The target is a CpXC domain-containing protein from Clostridia: MGLWGKDIARTKYVGQVYVDQLSSVKKEKETLQRIAVRCENCGNNDYYSIYETSRLFRVLNISLVQCDTVYYFSCPECNFGFKLELEEFKVLEQIALINSKYLEGHISKSEFESSLRSM

The starting binder is a nanobody, numbered sequentially along its chain: QVQLQESGGGLVQAGGSLRLSCAASGRTSSLYLMGWFRQAPGTEREFVAAINLDDDRTYYADSVKGRFTISIDKAKNTVYLQMNSLKPEDTAVYYCAADRTGFISNEMDYWGQGTQVTVSS

Computed backbone of the complex, before any changes:
């Protein structure tokens, strides 16, 4: 009578971080020191995608219970990446948010540059 | 909760072929990705190949593209790595790995014990 359902991984796209931005932030913050600035698998040096994955399992094939959350910094060309520690994710998430606001037209170029600088 | 068992390693001459197998057991319904990594003495472990279990997309390291092929028998929960045109540089311990997400990383959730592949010149 095994009634356990399949575990589910639900992945949320958080945004993207450009290699130039990563390089600049690494000069000022030790938090990101272990994060490579170019993809070690394919050599991509444009941008990385940030994801948050919630791992869930079913209880009696009815309810989903969240087991944990993991954060990924991933190469969009080859899917190779890094699992991020929470502190790394927080920094990268802020950069990705600023990028999204600018790309979507919610802030000016001046506001965009100022926001990145104040990080 | 998931156990991975590799087999098929051994000694082979350069230019030869070898097929590795990795059988998964336990809570395999949680797996979204399976693949292979390798590590030569004095180096960091490196990605070789992976397959996404939902959409069957395959991924390869540049160093093995065109020579290695990953495949899966889902009924047996077994992943295969067909290695052709082997070079001495392919000598390493090969590890099967699996993850509960579709992402490839050096921090996969599950790892096998490894199987030695030695390619002689």
């Amino acid at each position: 009578m095994g009634l356990w359902g399949k575990d589910i991984a639900r992945t949320k796209y958080v945004g993207q971080v450009y290699v130039d931005q990563l390089s600049s932030v690494k000069k000022e913050k030790e938090t990101l020191q272990r994060i490579a600035v170019r993809c070690e698998n394919c050599g991509n040096n444009d941008y990385y995608s940030i994801y948050e994955t919630s791992r869930l399992f079913r209880v009696l094939n009815i309810s989903l219970v969240q087991c944990d959350t993991v954060y990924y910094f991933s190469c969009p060309e080859c899917n190779f990446g890094f699992k991020l520690e929470l502190e790394e994710f927080k920094v990268l998430e802020q950069i990705a948010l600023i990028n999204s606001k600018y790309l979507e037209g919610h802030i000016s170029k001046s506001e965009f540059e100022s926001s990145l600088r104040s990080m | 909760q998931v156990q991975l068992q590799e087999s098929g390693g051994g000694l082979v001459q350069a230019g030869g072929s070898l097929r590795l197998s990795c059988a998964a057991s336990g809570r395999t319904s949680s797996l979204y990705l399976m693949g292979w990594f390798r590590q030569a003495p004095g180096t960091e472990r490196e990605f070789v190949a992976a397959i996404n279990l939902d959409d069957d997309r395959t991924y390869y390291a540049d160093s093995v593209k065109g020579r290695f092929t990953i495949s899966i028998d889902k009924a047996k929960n077994t992943v295969y790595l067909q290695m052709n045109s082997l070079k001495p540089e392919d000598t390493a311990v090969y590890y099967c790995a699996a993850d509960r997400t579709g992402f490839i990383s050096n921090e996969m959730d599950y790892w096998g014990q490894g199987t030695q592949v030695t390619v002689s010149s």

The site spans target strands carrying Thr11, Tyr51, Thr53, Arg55 and Tyr72, and loops including residues 4–7 and 78–83. The binder reaches it mainly through CDR3, with help from CDR1, CDR2 and the framework. All structures and binding outcomes here are predictions from modeled complexes, not measurements.

## Mutant 1: Thr101→Gly

In CDR3, Thr101 rests against target Thr53 and hydrogen-bonds to Tyr72. Is Thr101→Gly tolerated without loss of affinity?

Result: No, predicted affinity falls sharply, and no reliable binding arrangement emerges. Glycine removes the side chain and adds flexibility, which this version of the loop may not withstand.

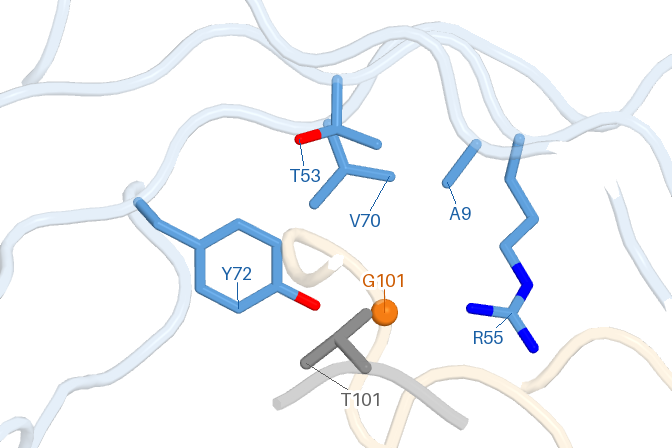
Thr101→Gly near target Thr53 and Tyr72, with the old side chain gray, the new residue orange and target residues blue. Here and below, any dashes link polar atoms that lie close in one sampled model; only those that persist from model to model count as bonds in the text.

## Mutant 2: Ser105→Thr

Ser105, in CDR3, only grazes target Tyr72 and residues 80–83. Does Ser105→Thr weaken binding?

Result: No, it strengthens predicted binding. Threonine settles against target Tyr72, Gly81 and Phe82, although binder Asp99 loses its salt bridge to Lys83. The added methyl probably fills spare room. This mutant becomes the running best.

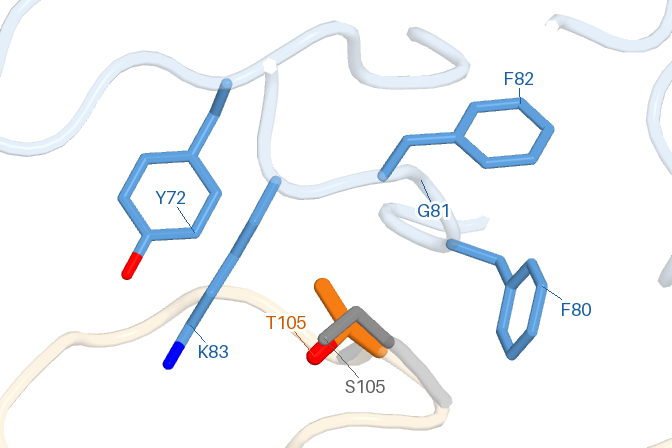
Ser105→Thr beside target Tyr72, Gly81 and Phe82.

## Mutant 3: Thr101→Gly

With Thr105 in place, binder Thr101 touches target Thr53, Arg55 and Tyr72, keeping its hydrogen bond. What does Thr101→Gly do to affinity now?

Result: It greatly lowers predicted affinity, again leaving the binder's placement uncertain. Thr105 alone apparently cannot support a glycine here.

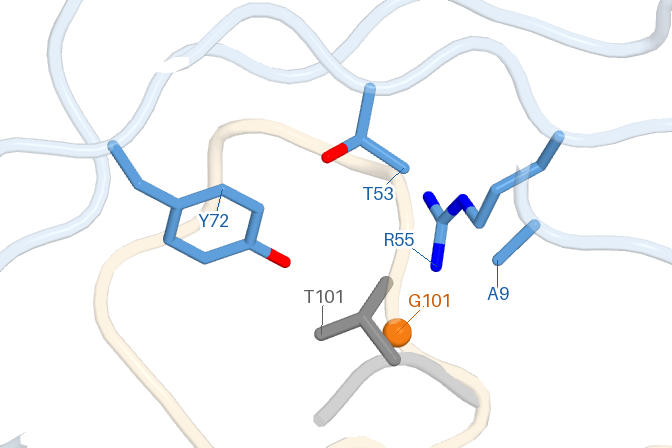
Thr101→Gly, overlaid on the earlier design's pose, near target Thr53, Arg55 and Tyr72.

## Mutant 4: Glu107→Tyr

Glu107, in CDR3, lies against target Lys83 and hydrogen-bonds to it through the binder's backbone. Following Glu107→Tyr, how does the binder compare with the running best?

Result: It is predicted to bind far worse, with no dependable pose. A bulky, neutral ring may suit the neighborhood of target Arg34 and Lys83 less well than an acid.

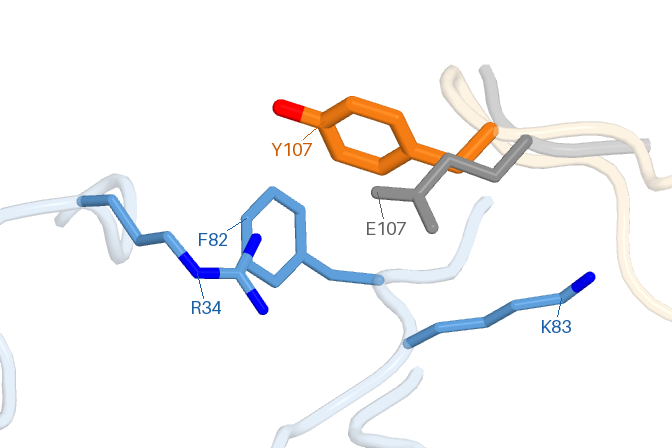
Glu107→Tyr near target Arg34, Phe82 and Lys83.

## Mutant 5: Thr101→Gln

Binder Thr101 still contacts target Thr53, Arg55 and Tyr72. Any binding penalty from Thr101→Gln?

Result: Yes, a predicted penalty. Glutamine keeps the Thr53 contact and the Tyr72 hydrogen bond but misses Arg55, and CDR1 loses contacts with target Gly5 and Asp7. The longer side chain may fit awkwardly.

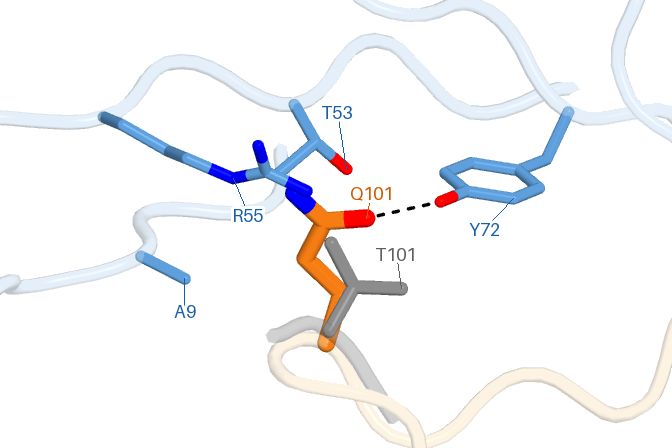
Thr101→Gln among target Thr53, Arg55 and Tyr72.

## Mutant 6: Tyr32→Ser

In CDR1, Tyr32 lies across target Lys6, Ile8 and Ala9, hydrogen-bonding to Ala9's backbone. Would swapping the running best for Tyr32→Ser improve our hit?

Result: No, the prediction is a setback. Serine makes no lasting target contact, probably because it is too short, and binder Thr101 loses touch with Arg55.

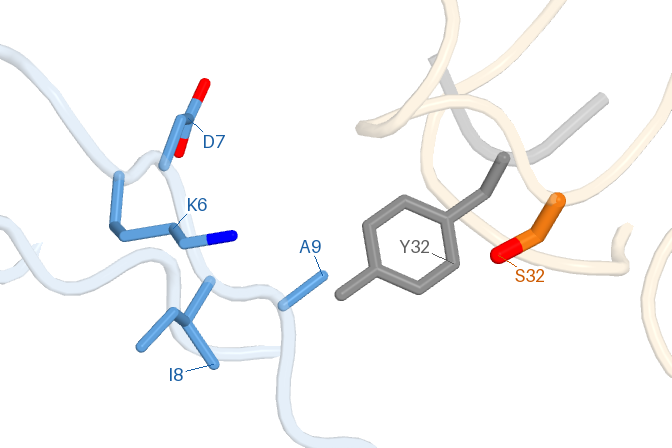
Tyr32→Ser beside target Lys6, Ile8 and Ala9.

## Mutant 7: Tyr32→Asp

The same binder tyrosine covers a target stretch that includes positively charged Lys6. Is Tyr32→Asp tolerated without loss of affinity?

Result: No, modeled affinity is lost. Aspartate finds no stable partner, and small gains at target Cys78 and Asn79 do not compensate. Both replacements suggest that the ring's reach and surface matter.

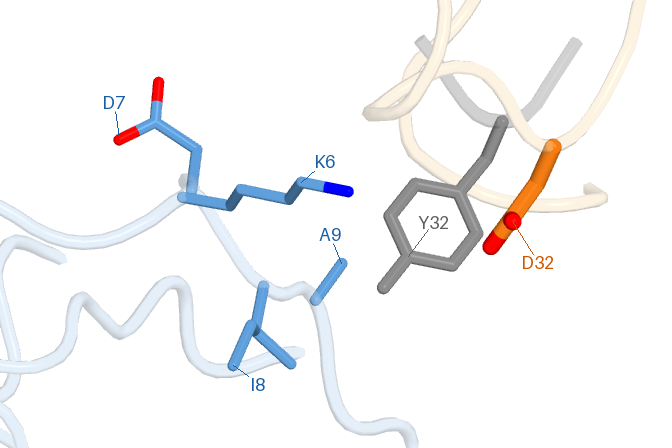
Tyr32→Asp near target Lys6, Asp7 and Ala9.

## Mutant 8: Asn106→Lys

Asn106, in CDR3, just brushes target Phe80. Does Asn106→Lys weaken binding?

Result: No, predicted binding grows stronger. Lysine lies against Phe80, and binder Ile104 gains a backbone hydrogen bond with target Asn79, though Ser29 loses its bond to Gly5. Lysine's long hydrocarbon stem probably covers the ring better. The running best now carries Thr105 and Lys106.

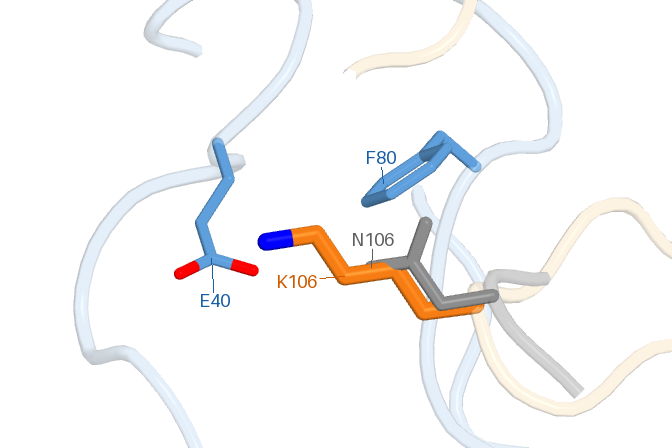
Asn106→Lys near target Glu40 and Phe80.

## Mutant 9: Asp109→Arg

Asp109, in CDR3, forms salt bridges with target Arg55 and Lys83. What does Asp109→Arg do to affinity?

Result: It lowers computed affinity steeply. Both bridges vanish, and arginine merely skims target Asp68. Losing the acid is the likely cause, perhaps compounded by repulsion between positive charges.

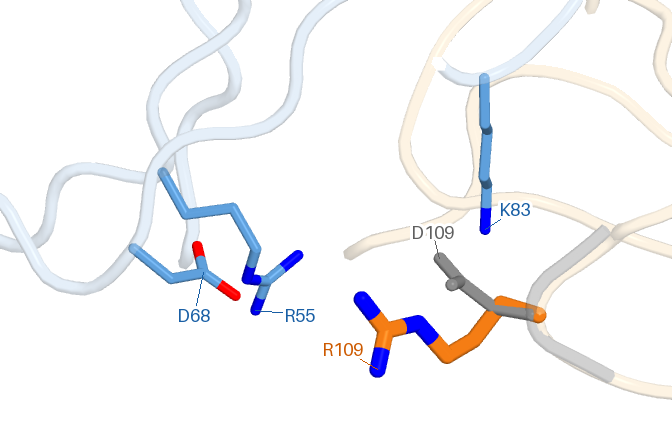
Asp109→Arg near target Arg55, Asp68 and Lys83.

## Mutant 10: Glu107→Tyr

Now next to Lys106, binder Glu107 retains its backbone hydrogen bond to target Lys83. Following Glu107→Tyr, how does this mutant compare with the running best?

Result: Predicted binding is much worse, and the model again cannot place the binder with confidence. Tyrosine could in principle make the same backbone bond, so its bulk or missing charge is the likelier problem.

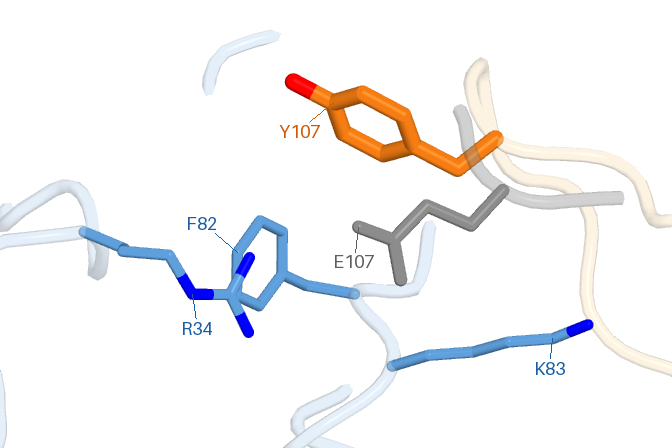
Glu107→Tyr beside target Arg34, Phe82 and Lys83.

## Mutant 11: Arg100→Glu

Arg100, in CDR3, presses against target Arg55, bringing two positive charges together. Any binding penalty from Arg100→Glu?

Result: Yes, a penalty is predicted, even though glutamate forms a salt bridge with Arg55. Binder Thr101 loses its Arg55 contact, but the contacts do not clearly explain the decline. Pairing opposite charges does not guarantee a gain.

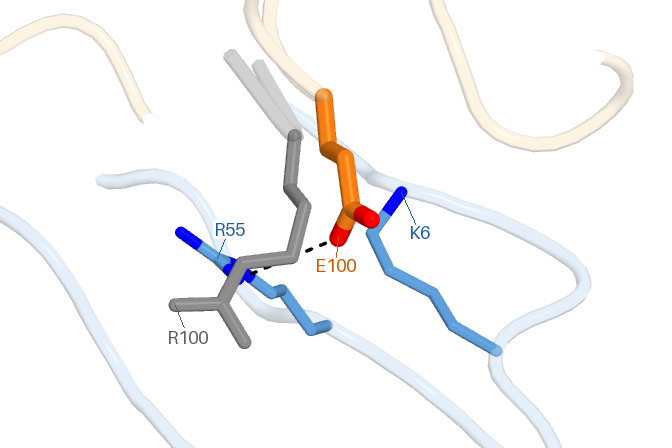
Arg100→Glu near target Lys6 and Arg55.

## Mutant 12: Ile104→Met

Ile104, in CDR3, sits against target Asn79 and Phe80 and makes backbone-to-backbone hydrogen bonds with Asn79 and Gly81. Would swapping the running best for Ile104→Met improve our hit?

Result: No, it is a large predicted setback. Methionine keeps the packing and the Gly81 bond, but the Asn79 bond goes, and binder Thr105 leaves target Tyr72 and Phe82. Isoleucine's branching near the backbone may hold this segment in shape.

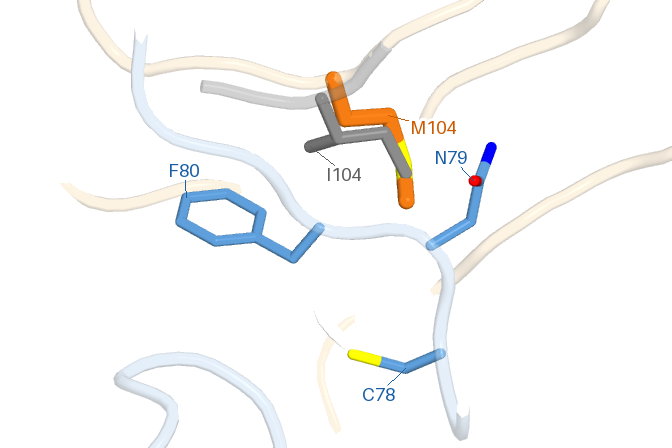
Ile104→Met beside target Cys78, Asn79 and Phe80.

## Mutant 13: Asp109→Asn

Binder Asp109 bridges target Arg55 and Lys83, and asparagine is its neutral counterpart. Is Asp109→Asn tolerated without loss of affinity?

Result: No, predicted affinity drops heavily. Asparagine holds no persistent target contact, and the binder's Thr101–Arg55 and Ile104–Asn79 links to the target weaken. Since size hardly changes, the negative charge itself appears to matter.

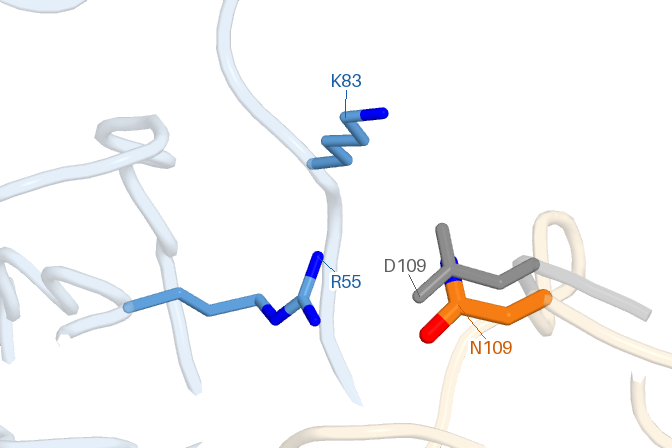
Asp109→Asn near target Arg55 and Lys83.

## Mutant 14: Phe103→Met

Phe103, in CDR3, nestles among Thr11, Tyr51, Tyr72 and Ser74 on the target's strands. Does Phe103→Met weaken binding?

Result: Yes, severely, according to the prediction. The binder shifts, methionine meets target Tyr72, Gly81 and Lys83, and CDR1 contacts are lost. New salt bridges elsewhere do not compensate. A flat, nonpolar ring probably anchors the pose as a flexible chain cannot.

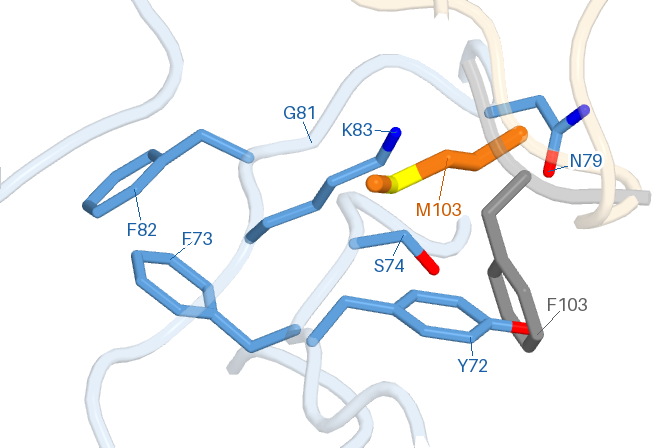
Phe103→Met near target Tyr72, Ser74, Gly81 and Lys83.

## Mutant 15: Arg100→Phe

Binder Arg100 remains against the like-charged target Arg55. What does Arg100→Phe do to affinity?

Result: It lowers expected affinity, although phenylalanine touches target Asp7, Ile8, Arg55 and Phe57. The contacts leave this unexplained. Arginine outperforms both replacements, perhaps through its stacking with Arg55 or its effect on loop shape.

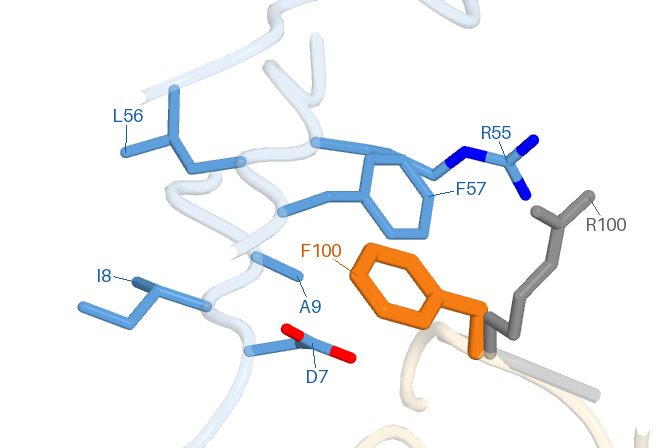
Arg100→Phe among target Asp7, Ile8, Arg55 and Phe57.

## Mutant 16: Thr101→Gly

In the binder carrying Thr105 and Lys106, Thr101 touches target Thr53 and Arg55 and hydrogen-bonds to Tyr72. Following Thr101→Gly, how does the binder compare with the running best?

Result: It is predicted to bind better and becomes the running best. Glycine scarcely meets Tyr72, but binder Asp99 now hydrogen-bonds to that residue, while Ser29 and Tyr32 gain bonds to target Asp7. Only Lys106 distinguishes this sequence from mutant 3, so it may secure the loop enough for flexibility to help. The earlier poses were uncertain, however, making that explanation tentative.

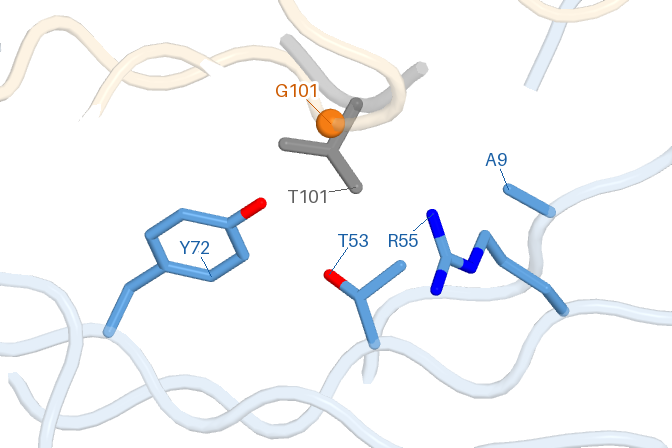
Thr101→Gly beside target Thr53, Arg55 and Tyr72.

## Mutant 17: Phe103→His

Binder Phe103 still sits among target Thr11, Tyr51, Tyr72 and Ser74. Any binding penalty from Phe103→His?

Result: Yes, the model predicts one. Histidine keeps both tyrosine contacts and hydrogen-bonds to target Ser74 and Asn79, but loses Thr11. Its smaller, polar ring probably fills the space less well.

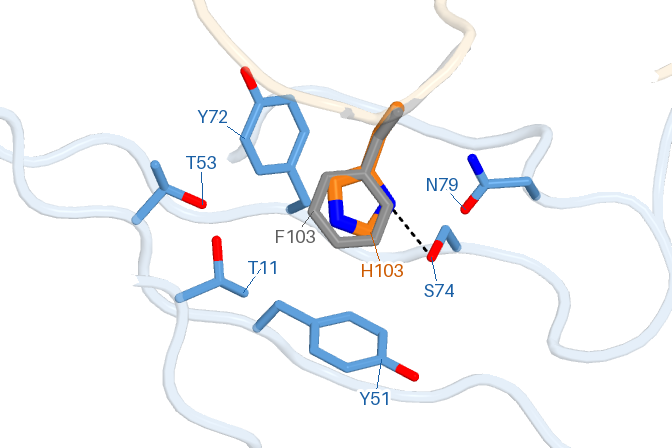
Phe103→His among target Thr11, Tyr51, Tyr72, Ser74 and Asn79.

## Mutant 18: Asp56→Gly

Asp56, in CDR2, has no consistent contact with the target. Would swapping the running best for Asp56→Gly improve our hit?

Result: No, it is predicted to be a lateral change. Glycine also stays clear of the target, which likely explains the indifference. The running best keeps Asp56.

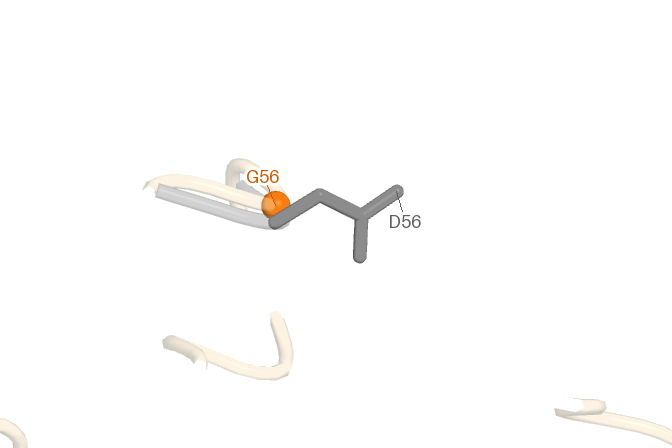
Asp56→Gly, with no target residue close enough to be drawn.

## Mutant 19: Thr105→Asp

Binder Thr105 fits against target Tyr72, Gly81 and Phe82. Is Thr105→Asp tolerated without loss of affinity?

Result: No, the predicted loss is large, and no convincing pose is found. Aspartate removes the methyl and would put a charge against aromatic rings and backbone, probably at a high cost in shedding water.

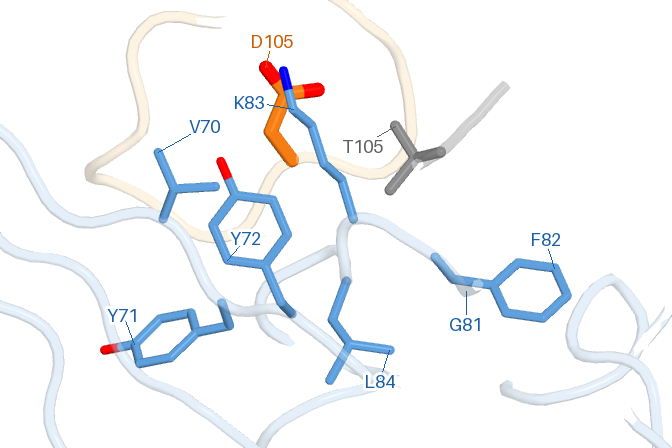
Thr105→Asp, overlaid on the earlier design's pose, near target Tyr72, Gly81 and Phe82.

## What this target wants

The best design overall is mutant 16, combining Ser105→Thr, Asn106→Lys and Thr101→Gly: QVQLQESGGGLVQAGGSLRLSCAASGRTSSLYLMGWFRQAPGTEREFVAAINLDDDRTYYADSVKGRFTISIDKAKNTVYLQMNSLKPEDTAVYYCAADRGGFITKEMDYWGQGTQVTVSS

It is predicted to bind far better than the starting nanobody, with a confidently modeled interface.

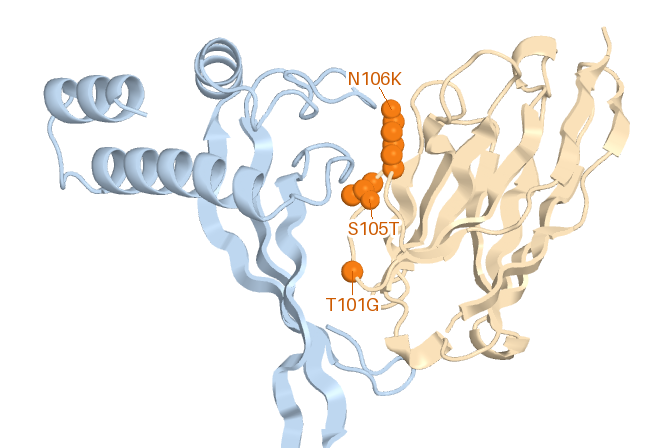
The final complex, with the target pale blue, the binder pale orange and the changed side chains as orange spheres.

The predictions favor a CDR3 fitted closely to the target's strands and 79–83 loop. That means phenylalanine at binder position 103 against target Tyr51 and Tyr72, branched isoleucine at 104 pairing its backbone with Asn79 and Gly81, and small, uncharged threonine at 105. Lysine at 106 covers target Phe80 and, in the final model, forms a salt bridge with Glu40.

They also favor acids at binder positions 107, which finally pairs with target Arg34, and 109, which bridges Arg55 and Lys83. Binder Tyr32 supplies the reach to target residues 7–9, and Arg100 is preferred despite its like-charged neighbor. Glycine at 101 is favored only in the design that already has Thr105 and Lys106.

The changes to avoid, by these predictions, are removing either acid, shortening Tyr32, putting methionine at 103 or 104, making 103 polar and placing an acid at 105. An extra contact or salt bridge is not enough reason on its own to accept an edit.